The target is a bacterial DNA polymerase subunit beta.

Target sequence: MRAYIWDIPIPQQRVRDFCQRWKIAELSLFGSVLREDFGPDSDVDVLVTFSNDAQWSLYEWVEMIAELREIFGRDVDLLSRQSLRNPFRRHEILKTRETLYAA

Starting binder sequence: HPPLTPEEKKVASEILEAILELAKENGDVPDENGKLTDEQKQKILDIAKKYLDKPEEREDVIMTAYEAYKKLAKQ

Co-folded model of the target and the binder:
């Protein structure tokens, strides 16, 4: 499991607590944060798979993003697995992702 | 809680219009039970990111638009 985003340590317990509160079955990083082109202004791309009984409004999504920003120390792009409709993007993200939490 | 700037109010209005259009794809009228799909929520977040660089500004503007949407749903 990844311990750092650049020089920022990933607080593993905060990630676990976040996932448990938001009914997240899997939380993964993808995109530039896993590559050499990640820079000081890059957002952290986060993929979540919600458990089947999770139903979150736009209000909760904004709250989740704000909490993740506090956890990772930078802006976050939040995607759910259910929102990955393009099959080529879906395949690439799922193939290259790095999982930080799995229930 | 400072009031939105004129520019932020314009973006909030565009976001409200987008919420109303996306909610129509799921149903006919705005209401508190109208749910956006995860993909639709991401589209709303993308609109805010297009116009606003600071995360706290995006959050304020989205929440303002969503509260306006919920008030329309109670009518």
């Amino acid at each position: 499991m990844r311990a750092y985003i650049w020089d920022i340590p990933i607080p593993q317990q905060r990630v676990r607590d976040f996932c448990q509160r938001w009914k997240i079955a899997e939380l993964s990083l993808f995109g530039s944060v896993l590559r050499e082109d990640f820079g000081p202004d890059s957002d952290v791309d986060v993929l979540v798979t919600f458990s089947n009984d999770a139903q979150w409004s736009l209000y909760e999504w904004v709250e989740m993003i704000a909490e993740l920003r506090e956890i990772f120390g930078r802006d976050v792009d939040l995607l759910s697995r259910q929102s990955l409709r393009n099959p080529f993007r879906r395949h690439e993200i799922l193939k290259t992702r790095e999982t930080l939490y799995a229930a | 809680h400072p009031p939105l700037t004129p520019e932020e109010k314009k973006v909030a209005s565009e976001i409200l219009e987008a919420i109303l259009e996306l909610a129509k794809e799921n149903g006919d009228v705005p209401d508190e039970n109208g749910k956006l799909t995860d993909e639709q929520k991401q589209k709303i977040l993308d609109i805010a990111k297009k116009y606003l660089d600071k995360p706290e500004e995006r959050e304020d503007v989205i929440m303002t638009a969503y509260e306006a949407y919920k008030k329309l749903a109670k009518q």

Every structure and binding effect described here is a prediction from computation, not a measurement.

## Trial 1

The starting binder, our first reference, receives Glu39Leu, Lys49Arg and Tyr66Gln. Glu39 rests against target Ser83, Lys49 forms salt bridges with target Asp43 and Asp77, and Tyr66 lies on target Leu58 and Tyr59.

In this model, the substitutions appear to leave the binder worse at binding the target. No reliable placement emerges. Losing an aromatic ring over hydrophobic side chains could be costly, but the three effects cannot be separated.

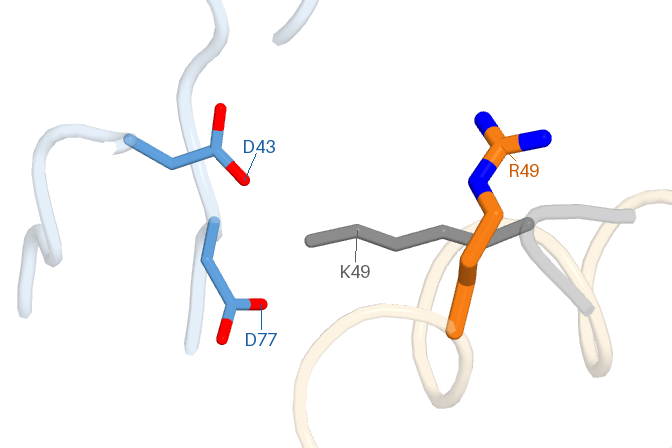
Lys49Arg beside target Asp43 and Asp77, with the old side chain gray, the new one orange and target residues blue. Dashes in these pictures mark polar contacts in a single prediction; the text follows the consensus of the predictions, so the two can differ.

## Trial 2

Glu39Lys reverses the charge beside target Ser83. Arg58Lys alters the binder's salt-bridge partner for target Asp75.

With both in place, the binder is predicted to bind worse, and its position becomes uncertain. Lysine keeps arginine's charge but lacks its broad hydrogen-bonding group, which may matter at Asp75.

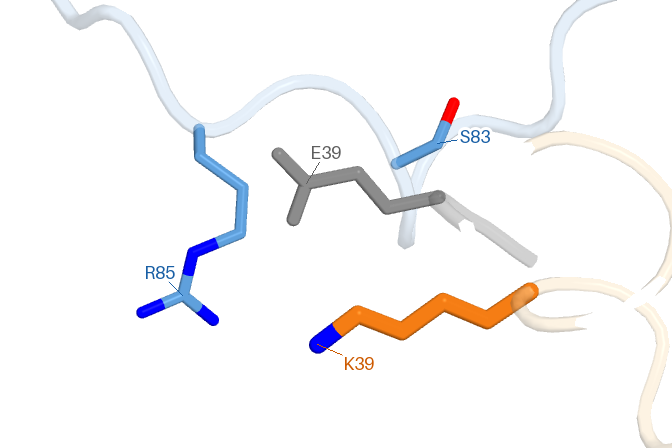
Glu39Lys overlaid on the reference pose, with target Ser83 and Arg85.

## Trial 3

Lys41Arg comes with Lys49Glu. Binder Lys41 hydrogen-bonds to the backbone of target Trp56 and lies along Leu58 and Trp61, while Lys49 pairs with two target aspartates.

Introduced into this binder, the pair is a predicted setback for binding. There is no dependable complex to inspect, but repulsion between Glu49 and the aspartates is a reasonable suspect.

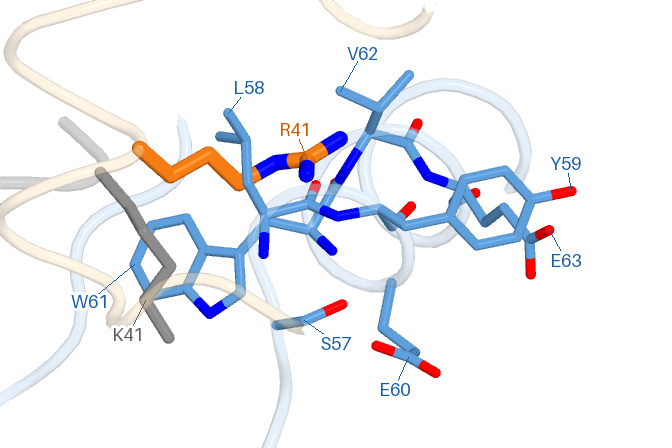
Lys41Arg overlaid on the reference pose, with target residues including Leu58 and Trp61.

## Trial 4

Lys41Tyr replaces the lysine that reaches the backbone of target Trp56. Met63Val shortens a side chain touching target Tyr59.

The computed result is a regression from the reference, with no settled binding arrangement. A rigid ring may fit poorly where flexible lysine lay, and valine is less suited to a helix than methionine.

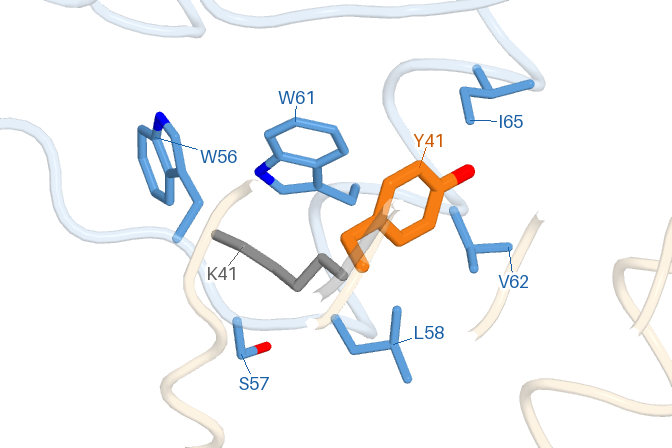
Lys41Tyr overlaid on the reference pose, with target residues including Trp56, Leu58 and Trp61.

## Trial 5

This trial combines Lys35Tyr, Lys41Arg and Ile62His. Binder Lys35 sits in a loop without lasting target contact, Lys41 meets target Trp56, Leu58 and Trp61, and Ile62 nestles against target Leu58 and Val62.

The model suggests that this leaves the binder worse at binding, and cannot place it with confidence. Polar histidine may suit that hydrophobic patch poorly, though position 41 could also contribute.

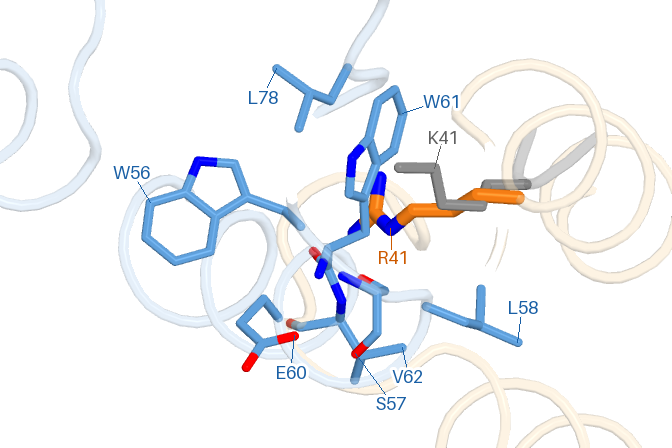
Lys41Arg overlaid on the reference pose, near target Trp56, Leu58 and Trp61.

## Trial 6

Glu7Arg changes a first-helix residue with no steady target contact. Met63Phe changes the third-helix residue touching target Tyr59.

With these in place, the binder is expected to bind better. Phe63 reaches both Tyr59 and Val62 of the target, while Arg7 stays off the interface. Binder Gln42 also gains hydrogen bonds to target Trp61 and Asp77. Broader hydrophobic coverage may help, although neither substitution is tested alone. Both enter the reference.

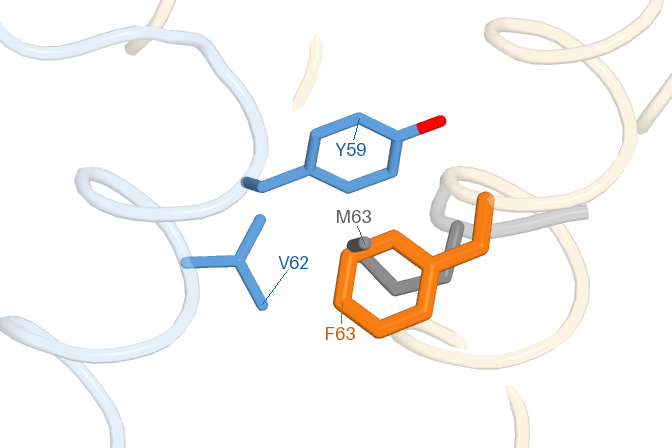
Met63Phe with target Tyr59 and Val62.

## Trial 7

The substitutions are Gln42Thr, Asp46Glu and Tyr66Phe. Gln42 hydrogen-bonds to target Trp61, Asp77 and the Leu78 backbone. Asp46 sits near the like-charged target Asp77, and Tyr66 covers target Leu58 and Tyr59.

Together they are a large predicted setback, leaving no trustworthy pose. Threonine may be too short for glutamine's hydrogen bonds, and glutamate could bring negative charge closer to Asp77.

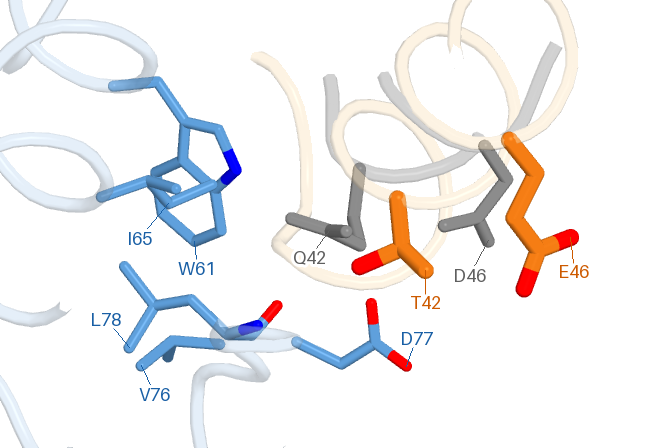
Gln42Thr and Asp46Glu overlaid on the reference pose, with target residues including Trp61, Asp77 and Leu78.

## Trial 8

Phe63Met restores methionine where the ring touches target Tyr59 and Val62. Ala68Lys lengthens a third-helix residue that has no regular target contact.

The prediction is a steep regression from the reference, and the binder's placement is unresolved. Either the lost ring or an effect of Lys68 on the binder's own fold could be responsible.

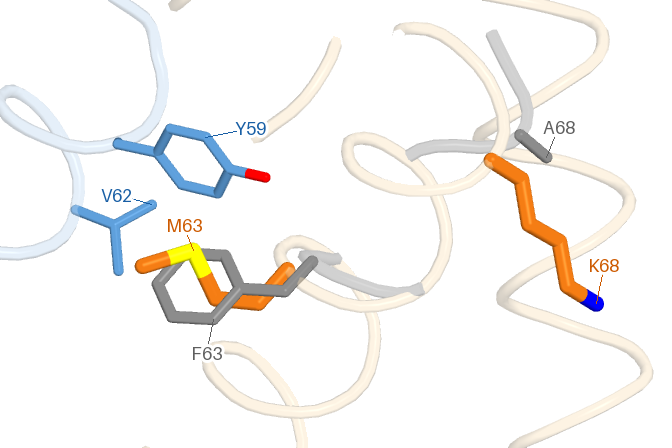
Phe63Met and Ala68Lys, with target Tyr59 and Val62.

## Trial 9

Phe63Met, facing target Tyr59 and Val62, now accompanies Lys35Leu and Leu45Thr. Lys35 has no stable target partner, and Leu45 touches target Ile65.

In this model, the three appear to leave the binder better at binding. Met63 and Thr45 keep their predecessors' contacts, and Leu35 makes no steady one. Binder Glu39 gains a salt bridge to target Arg85, while Gln42 loses its hydrogen bonds to target Trp61 and Asp77.

No single substitution can be credited, but position 63 evidently does not require a ring, which turns suspicion in trial 8 toward Ala68Lys. This design becomes the reference.

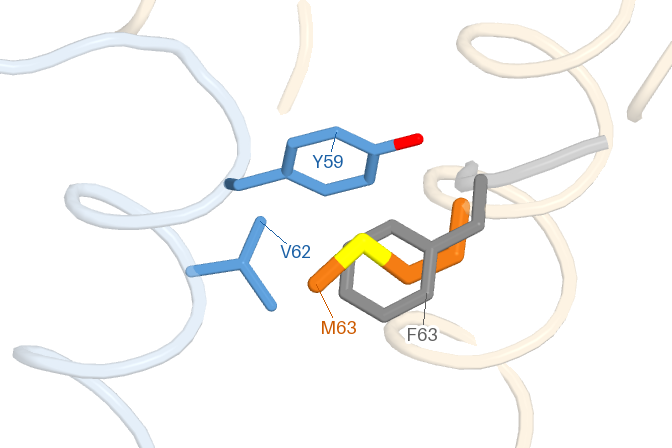
Phe63Met with target Tyr59 and Val62.

## Trial 10

Lys49Glu is made alone. The lysine, on the second helix, now forms salt bridges with target Asp43, Asp75 and Asp77.

With glutamate in place, the binder is predicted to bind far worse, and no convincing complex forms. The likely reason is that attraction to a cluster of acids becomes repulsion.

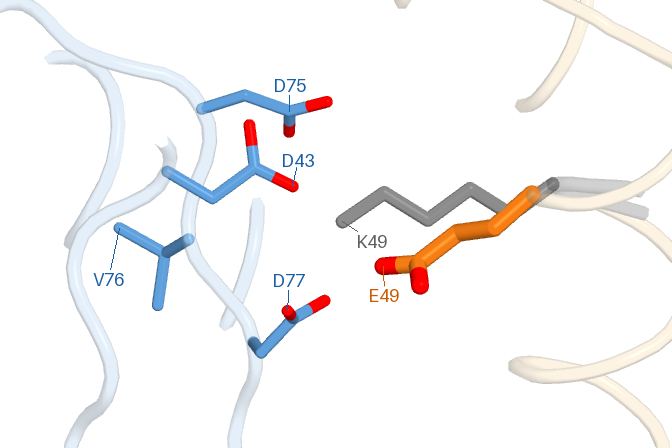
Lys49Glu overlaid on the reference pose, with target Asp43, Asp75, Val76 and Asp77.

## Trial 11

Glu32Ser, Glu39Asp and Lys49Ser come together. Glu32 is a loop residue without a steady target partner, Glu39 contacts target Ser83 and Arg85, and Lys49 serves the three target aspartates.

Introduced into this binder, they are a major setback for predicted binding, with no clear pose. Serine brings no negative charge, so simply losing the lysine's salt bridges may be damaging, though the other substitutions cloud that inference.

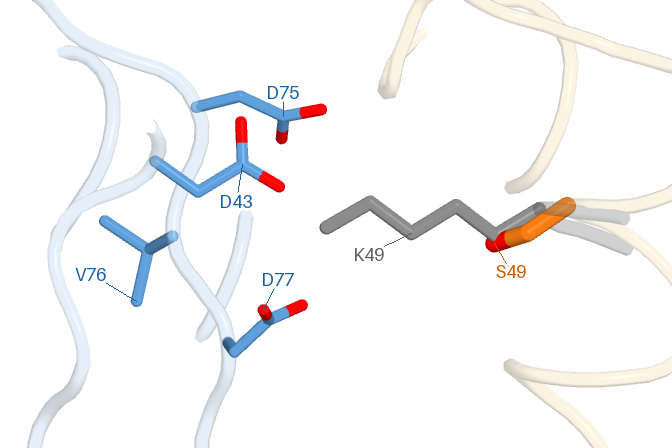
Lys49Ser overlaid on the reference pose, with target Asp43, Asp75, Val76 and Asp77.

## Trial 12

Asp38Asn neutralizes a residue that touches target Trp61 and hydrogen-bonds to target Ser80. Arg58Lys again alters the partner of target Asp75.

The computed outcome is a large regression, and the binder finds no definite position. Both changes look conservative, yet each may weaken a specific polar contact. Arg58Lys has now appeared in two unfavorable variants, though never alone.

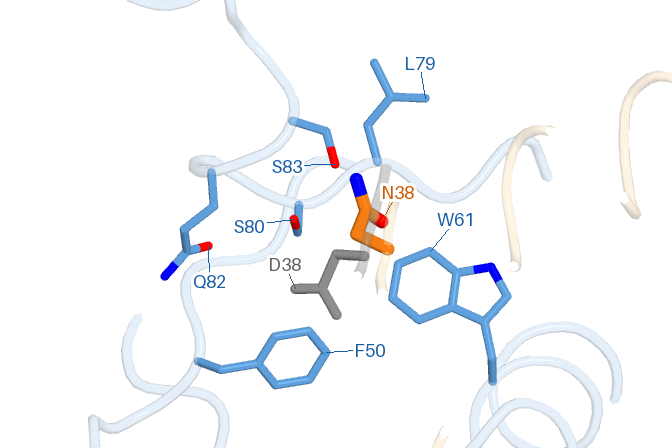
Asp38Asn overlaid on the reference pose, with target residues including Trp61 and Ser80.

## Trial 13

This trial joins Glu39Lys, Lys49Arg and Lys70Gln. Glu39 pairs with target Arg85, Lys49 pairs with the target's aspartate cluster, and Lys70 has no persistent target contact.

The binder appears far worse at binding in this model, and its placement is unreliable. Lys39 could repel Arg85. Arg49 preserves charge, but its bulkier tip may fit the cluster less well.

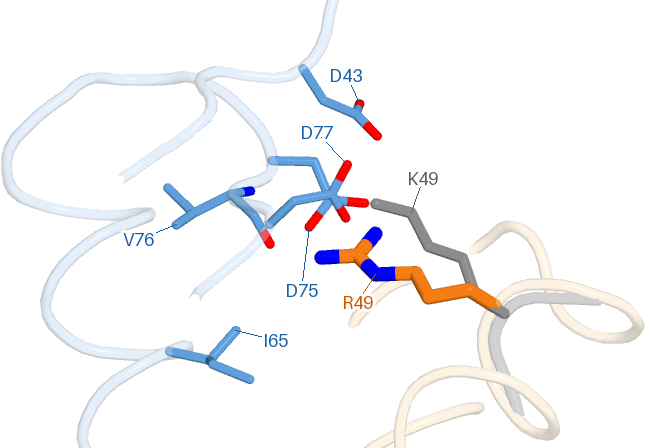
Lys49Arg overlaid on the reference pose, with target residues including Asp43, Asp75 and Asp77.

## Trial 14

Glu39Leu is tested alone. The glutamate touches target Ser83, hydrogen-bonds to it through the binder backbone, and forms a salt bridge with target Arg85.

With leucine in place, the binder is expected to bind about the same. Leu39 still touches Ser83 but loses both polar interactions, and binder Asp46 lies near target Asp77. The salt bridge therefore seems dispensable, and trial 1 more likely suffered from its other substitutions. The reference keeps Glu39.

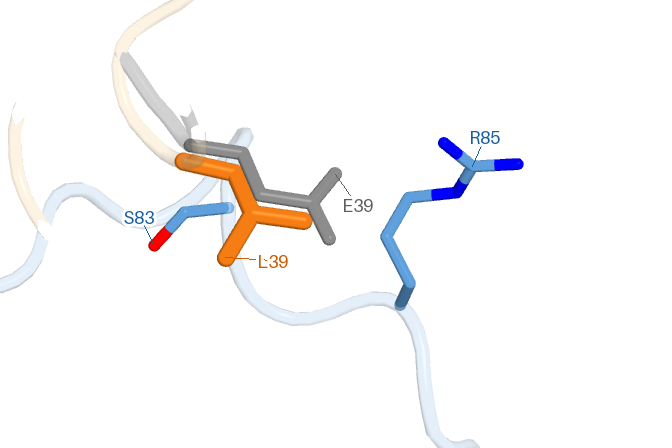
Glu39Leu with target Ser83 and Arg85.

## Trial 15

Gln42Arg is paired with Glu67Asp. Gln42 now lies against target Trp61 and Leu79 and hydrogen-bonds to target Ser83. Glu67 has no consistent target contact.

Introduced together, they are a severe predicted setback. Arg42 retains only the Leu79 contact, while Asp67 hydrogen-bonds to target Tyr59 and binder Leu36 meets target Leu58. Arginine may be too large for the space glutamine occupies.

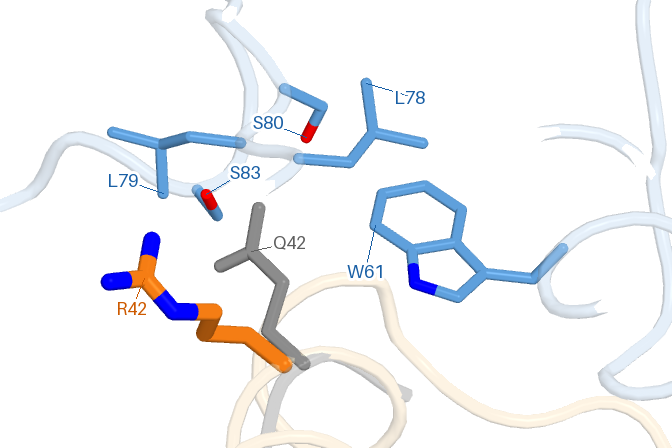
Gln42Arg with target residues including Trp61, Leu79 and Ser83.

## Trial 16

Glu67Asp is now made alone, shortening a third-helix side chain that holds no steady target contact.

The prediction is an improvement on the reference. Asp67 touches target Tyr59 and hydrogen-bonds to it, although binder Asp46 also sits close to target Asp77. The shorter side chain probably positions its carboxylate better for the tyrosine. This also points to Gln42Arg as the liability in trial 15. Asp67 is carried forward.

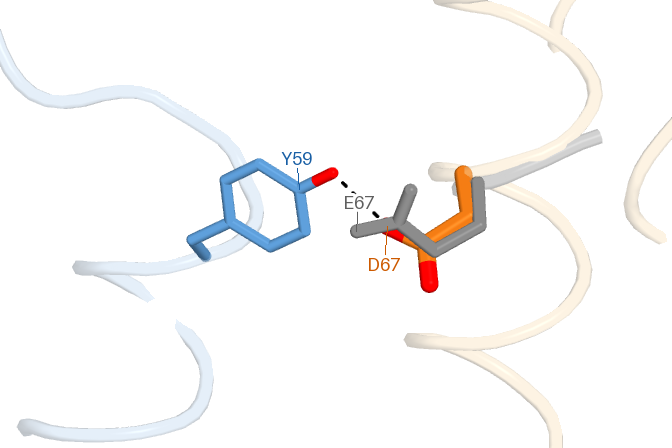
Glu67Asp with target Tyr59.

## Trial 17

Gln42Glu charges a residue that now only grazes target Trp61, Leu78, Leu79 and Ser83. Asp67Trp replaces the hydrogen-bond partner of target Tyr59.

In this model, the pair appears to leave the binder far worse at binding, without a credible pose. Tryptophan adds bulk and removes the carboxylate, while Glu42 may be unwelcome near target Asp77.

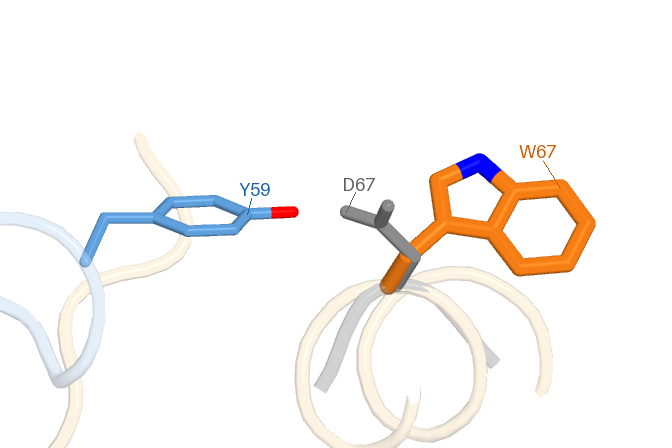
Asp67Trp overlaid on the reference pose, with target Tyr59.

## Trial 18

Glu59Gln and Ile62Val both alter the third helix. Glu59 touches target Val62 and forms a salt bridge with target Arg69, and Ile62 contacts target Leu58 and Val62.

With both in place, the binder is predicted to bind much worse. The nonpolar contacts persist, but the salt bridge disappears and the binder shifts. The lost charge pair, looser packing by the smaller valine, or both may explain this.

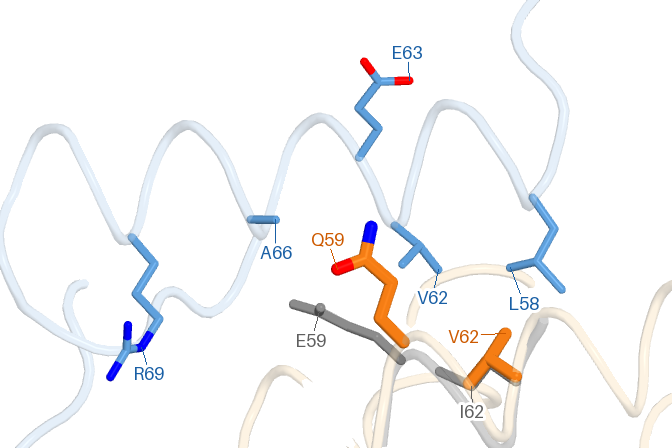
Glu59Gln and Ile62Val with target residues including Leu58, Val62 and Arg69.

## Trial 19

Lys71Glu and Ala73Leu lie near the end of the binder's third helix, where neither original residue makes steady contact with the target.

Introduced into this binder, they are a predicted improvement for binding, and both are kept. Neither new residue engages the target, so contacts do not explain the gain.

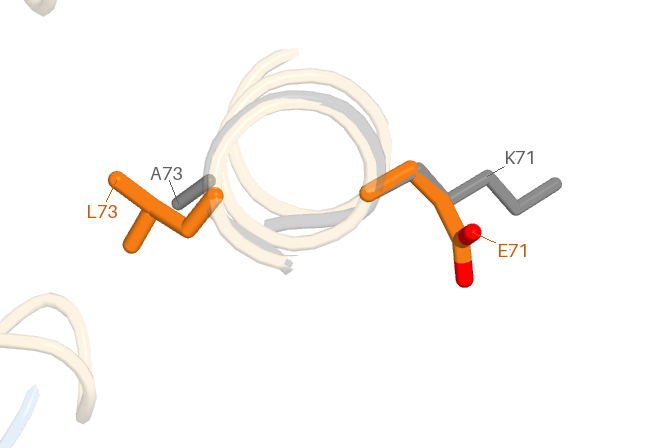
Lys71Glu and Ala73Leu, with no target residue close enough to draw.

## What the target favors

The design from trial 19 is the best overall, with a confidently modelled interface and far better predicted binding than the start. It carries Glu7Arg, Lys35Leu, Leu45Thr, Glu67Asp, Lys71Glu and Ala73Leu.

Final binder sequence: HPPLTPREKKVASEILEAILELAKENGDVPDENGLLTDEQKQKITDIAKKYLDKPEEREDVIMTAYDAYKELLKQ

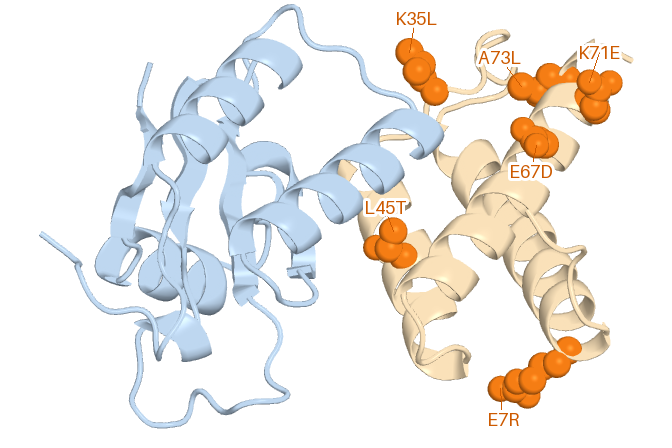
The final complex, with the target pale blue, the binder pale orange and side chains that differ from the start as orange spheres.

The predictions favor nonpolar coverage of the target helix bearing Leu58, Tyr59, Trp61, Val62 and Ile65. Binder Ile44, Ile62, Met63 and Tyr66 provide much of it, with Thr45 against Ile65 and Leu35 beside target Ser57. Position 63 accepts methionine or phenylalanine.

Around that patch, they favor matched charges: binder Lys49 for target Asp43, Asp75 and Asp77, Arg58 for Asp75, and Glu59 for Arg69. Hydrogen bonds run from binder Asp38 to target Ser80, Lys41 to the Trp56 backbone, and Asp67 to Tyr59. Position 39 tolerates glutamate or leucine.

The clearest things to avoid in these predictions are an acid at binder position 49 and arginine in place of Gln42. Replacing Asp38, Lys41, Arg58, Glu59, Ile62 or Tyr66 also accompanies worse predicted binding, even with similar side chains, although that evidence comes only from combined substitutions.